Client: The target is the Inhibitor I9 domain of subtilisin-like protease 2 from Trichophyton verrucosum.

Target sequence: QYIVTLKEGLTSAQIRDHKKWVSSVHRANLDSFAAGASGVETEGIMKHFHIHDLNMYSGGFDEKTVEDLSRNPYVKSVHPDQHVYLA

Starting minibinder: QAEEVELRVSYPADGSGPTEMNMLRIGARDYVKRLLPSVKRVVIRFPPSNKSIEEIKRQMEREIDRVIAENQ

Predicted starting complex, target first:
Amino acid sequence: QYIVTLKEGLTSAQIRDHKKWVSSVHRANLDSFAAGASGVETEGIMKHFHIHDLNMYSGGFDEKTVEDLSRNPYVKSVHPDQHVYLA
Amino acid sequence: QAEEVELRVSYPADGSGPTEMNMLRIGARDYVKRLLPSVKRVVIRFPPSNKSIEEIKRQMEREIDRVIAENQ
Repeated sequence: QYIVTLKEGLTSAQIRDHKKWVSSVHRANLDSFAAGASGVETEGIMKHFHIHDLNMYSGGFDEKTVEDLSRNPYVKSVHPDQHVYLA
Repeated sequence: QAEEVELRVSYPADGSGPTEMNMLRIGARDYVKRLLPSVKRVVIRFPPSNKSIEEIKRQMEREIDRVIAENQ
């Protein structure tokens, strides 16, 4: 499971478009893994958090989707959701 | 600039698990760093809840105080 932090200053439309994009990418990657009709190996976006203009979400994503997230221009960072030491 | 700021959280503490707390920690740290050096204290406000949240609130405020001290 991963925590995704988006860049500051994104509009509501940009955040919505990003979430649609990541969900689409995740579905496409799951289809390539021959997942069952209703089952997904990972659940995609699960929880949302925002504070002022900073938007974050958590999700279960496969490694290929995480690579795509890391290259997305709206993404500030991606962290594994476990014992994270913050600077 | 205000020296004390109220941080409003988008989820109730009584339903929070490790993931929600990690997101709050990451987000609060980033928010506080954007307000330095003027901010000296951040008070957290969770949405209304049926359960006591005071210990969680105190724990998170202590974490934020550490961030402020480290980045003064």

Consultant: Every structure and binding effect discussed here is computed rather than measured.

Client: What does the first trial, p.Tyr31Trp in the binder's first helix, do?

Consultant: It scores level with the starting design, which remains the current lead. Either ring rests against target Ile51 and His52, so the larger one seems to add little. Small gains along the binder's first strand accompany a lost salt bridge to target Asp53.

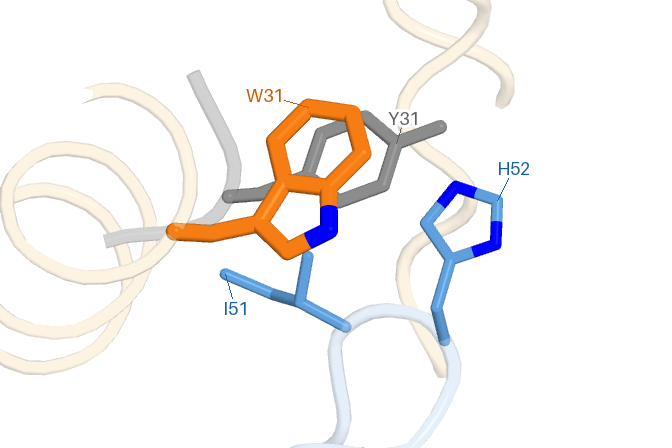
The change p.Tyr31Trp beside target Ile51 and His52, with the old side chain gray, the new one orange and target residues blue. Each close-up shows one of several predicted models, with close polar atoms joined by dashes; only those that persist from model to model count as bonds in the text.

Client: What about p.Met23Gln/p.Leu24Tyr/p.Asp30Arg, in the same helix?

Consultant: It scores far below the current lead. Binder Met23 originally nestles among target Ile3, Phe49, Met56, Tyr57 and Ser58, Leu24 meets target Phe49, and Asp30 pairs with target Lys76. The variant cannot be placed reliably. Added polarity or the reversed charge could be responsible, but their effects are inseparable here.

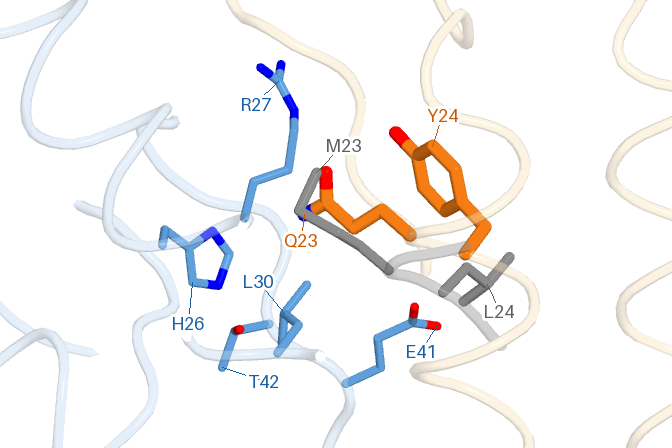
The changes p.Met23Gln/p.Leu24Tyr, with the old binder overlaid on the new pose, near target His26, Arg27, Leu30, Glu41 and Thr42.

Client: And p.Tyr11Trp/p.Met23Tyr/p.Tyr31Ser?

Consultant: This underperforms in silico, and its docking is uncertain. It enlarges a loop residue touching target Phe49, swaps flexible Met23 for a rigid ring, and removes the ring facing target Ile51 and His52. Any of these might spoil the fit.

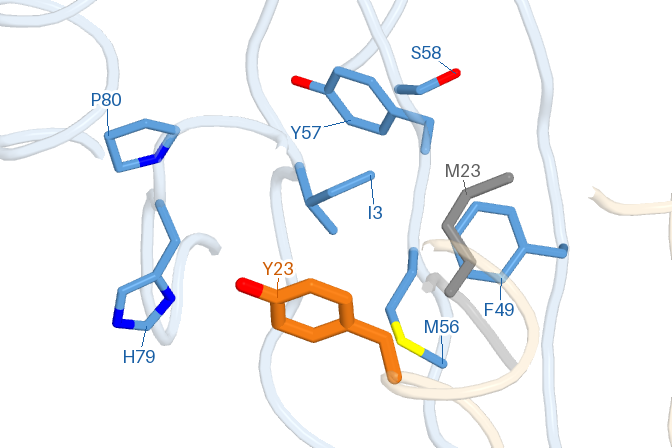
The change p.Met23Tyr among target Ile3, Phe49, Met56, Tyr57, Ser58, His79 and Pro80.

Client: How does p.Gly27Met fare?

Consultant: It is predicted to be harmful. This first-helix glycine just grazes target Phe49, Ile51, Leu54 and Met56. Methionine yields no dependable arrangement, suggesting that the helix lies too close to accommodate a long side chain.

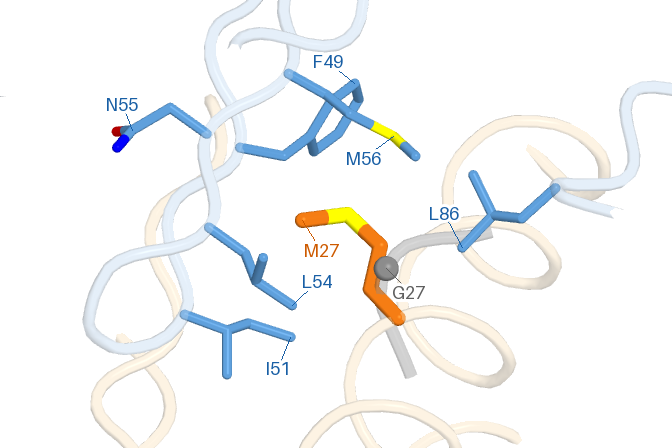
The change p.Gly27Met with target Phe49, Ile51, Leu54, Asn55, Met56 and Leu86.

Client: What happens with p.Thr19Tyr/p.Leu24Ile/p.Arg29Met?

Consultant: The trio scores below the current lead. Along the original helix, Thr19 hydrogen-bonds to target Asp81, Leu24 touches target Phe49, and Arg29 reaches target Leu86 and the Ala87 backbone. Losing hydrogen bonds may matter, but the new contacts are too uncertain to tell.

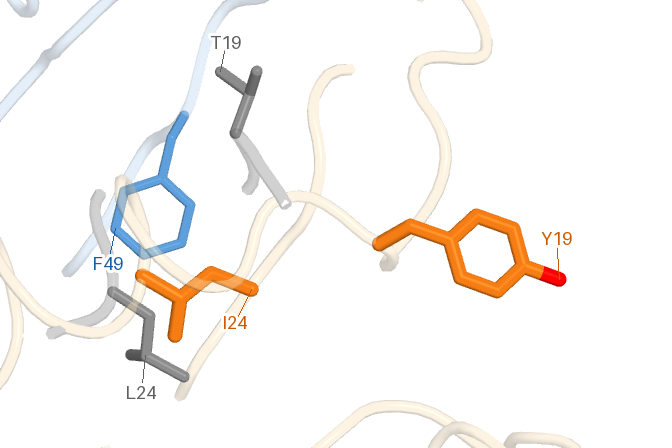
The changes p.Thr19Tyr/p.Leu24Ile near target Phe49, with the old binder overlaid on the new pose.

Client: And p.Val32Ile?

Consultant: It scores slightly above the current lead and replaces it. Neither residue at this first-helix position keeps a steady contact with the target, so contacts don't explain the gain.

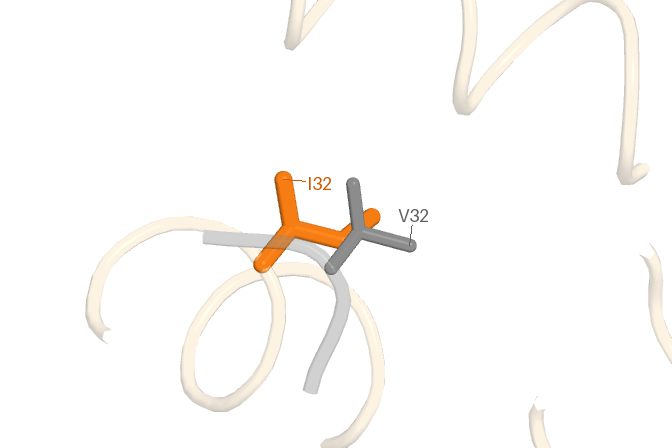
The change p.Val32Ile, with no target residue close enough to draw.

Client: What does p.Glu20Trp do?

Consultant: It is predicted to be harmless but no improvement, and is not kept. This helix position trades a salt bridge with target Lys47 for ring packing against Lys47, His48 and Phe49. The binder shifts, and gains and losses appear to cancel.

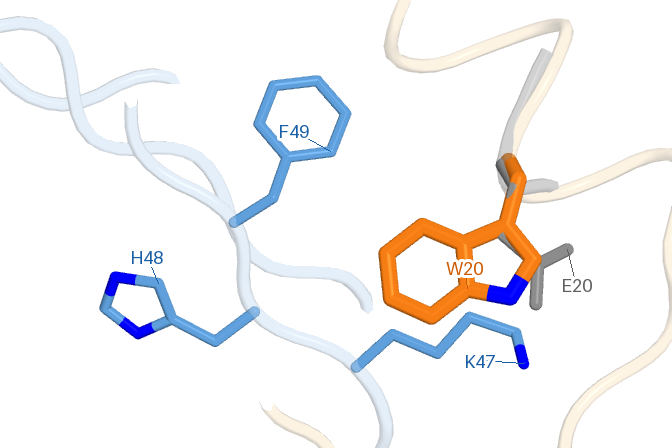
The change p.Glu20Trp beside target Lys47, His48 and Phe49.

Client: How about p.Arg8Leu/p.Gly27Leu/p.Arg34Lys?

Consultant: That underperforms in silico, with no trustworthy placement. Beforehand, strand residue Arg8 only brushes the target, while helix residue Arg34 touches target Glu8 and pairs with target Asp53. Crowding at binder position 27 would fit the methionine result, though this trial doesn't isolate it.

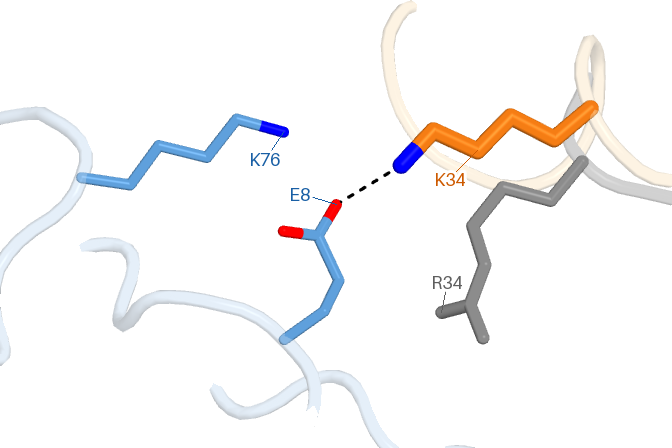
The change p.Arg34Lys near target Glu8 and Lys76, with the old binder overlaid on the new pose.

Client: And p.Asn22Ala, in the first helix?

Consultant: It is predicted to be very harmful. In the current lead, Asn22 hydrogen-bonds to target Asp81 and the backbones of Gln82 and Val84, and lies against His83 and Val84. Alanine's methyl group cannot make such bonds, and the docking becomes unreliable, so the amide probably anchors the helix to this target loop.

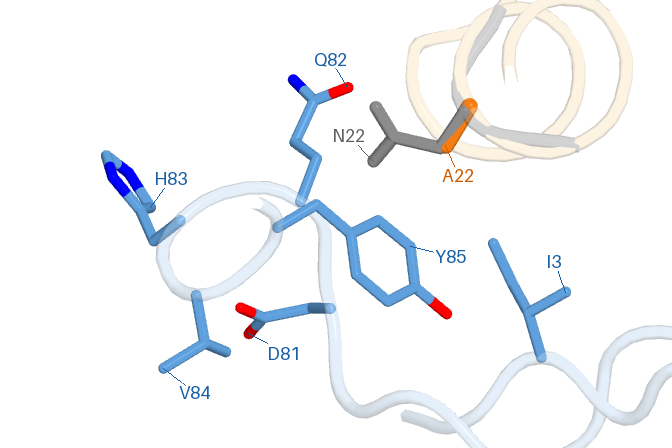
The change p.Asn22Ala with target Ile3, Asp81, Gln82, His83, Val84 and Tyr85.

Client: What comes of p.Arg8Tyr?

Consultant: It scores below the current lead. Both side chains merely skim target Ile51 and His52, so the cost may be indirect. Despite gains elsewhere, binder Ser10 loses its hold on target His50, and Asn22 its bond to target Gln82.

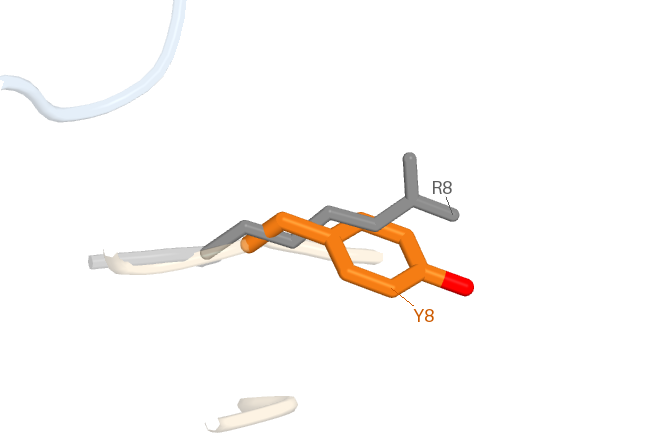
The change p.Arg8Tyr, with no target residue close enough to draw.

Client: And p.Val9Gln/p.Leu35Lys/p.Phe46Tyr?

Consultant: This outperforms the current lead by a wide margin in silico, and all three changes carry forward. Strand residue Val9 touches target Phe49 and Ile51, whereas Gln9 has no stable target contact. Neither do helix position 35 and loop position 46, before or after. Binder Leu7 and Ser10 also lose contacts, while Lys57 in the second helix reaches target Phe49, Leu24 gains target Ile51, and Asp30 settles against target Lys76. The second helix seems to be taking over from the strand, though no single change can be credited.

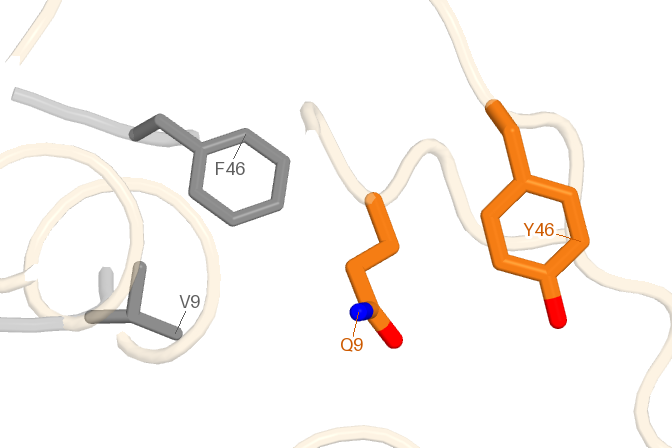
The changes p.Val9Gln/p.Phe46Tyr, with the old binder overlaid on the new pose and no target residue close enough to draw.

Client: What about p.Ile64Leu, in the second helix?

Consultant: It is predicted to be helpful and becomes the current lead. Isoleucine hardly reaches target Ile51, but leucine presses against it, perhaps because it branches farther from the backbone. Binder Met60 and Glu61 join in around Ile51, and the Glu61 backbone hydrogen-bonds to target His52.

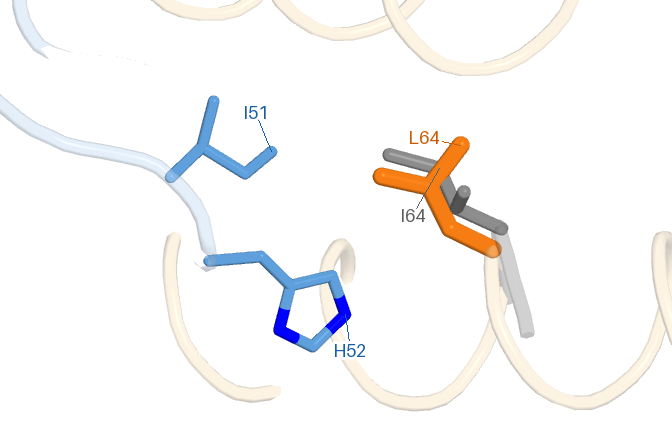
The change p.Ile64Leu beside target Ile51 and His52.

Client: How does p.Lys51Leu do?

Consultant: It scores about the same, so the current lead stands. This binder loop position makes no lasting target contact with either side chain.

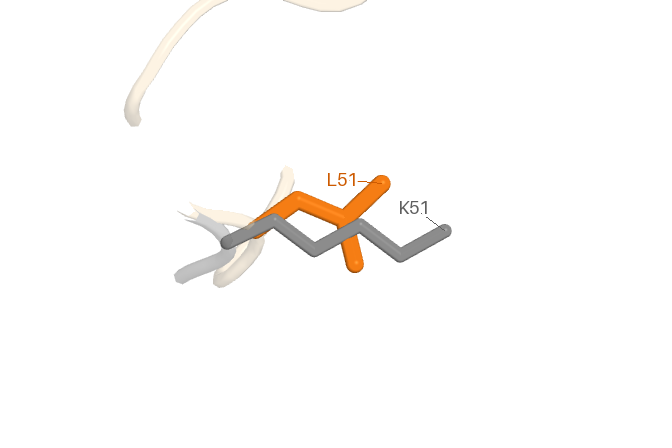
The change p.Lys51Leu, with no target residue close enough to draw.

Client: And p.Arg25Phe?

Consultant: It probably underperforms in silico and is not kept. This first-helix arginine lies against target His83 and hydrogen-bonds to it, while phenylalanine meets Val84 instead. Binder Asp30 also loses target Leu54. New contacts around target Val84 and Leu86 may not repay those losses.

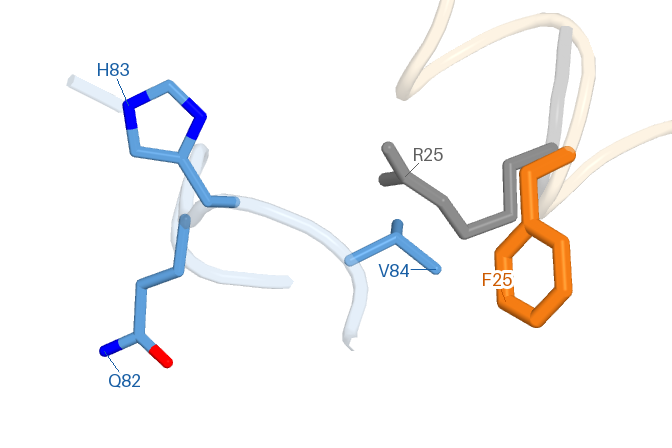
The change p.Arg25Phe beside target Gln82, His83 and Val84.

Client: Which design comes out best overall?

Consultant: The one carrying p.Val9Gln/p.Val32Ile/p.Leu35Lys/p.Phe46Tyr/p.Ile64Leu, which scores far above the start and has a confidently predicted interface.

Final sequence: QAEEVELRQSYPADGSGPTEMNMLRIGARDYIKRKLPSVKRVVIRYPPSNKSIEEIKRQMERELDRVIAENQ

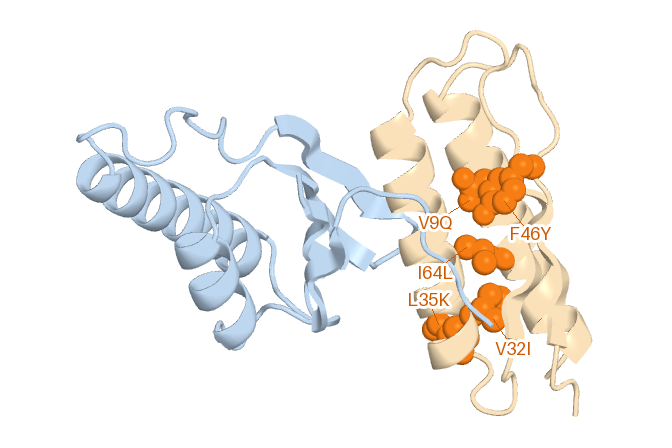
The final complex, with the target pale blue, the binder pale orange and side chains that differ from the start as orange spheres.

Client: So what does this target want from a binder?

Consultant: The predictions favor two helices covering the hydrophobic face of its strands. From the first, binder Met23, Leu24 and Ile26 supply nonpolar side chains to a patch including target Ile3, Phe49 and Met56, with glycine at 27 apparently allowing a close approach. From the second, Met60 and Leu64 cover target Ile51, with leucine preferred over isoleucine at 64, while Lys57, Glu61 and Asp65 hydrogen-bond to target His50 or His52.

Around that core, the models favor polar partners: binder Asn22 especially, alongside Thr19, for target Asp81, and probably Arg25 for target His83. Binder Glu20, Asp30 and Arg34 pair with target Lys47, Lys76 and Asp53 respectively, although position 20 also tolerates tryptophan, as does 31.

The predictions argue against bulk at binder position 27, removing the amide at 22, and tyrosine at 8. Replacing Met23 also looks risky, though that evidence comes only from combined changes.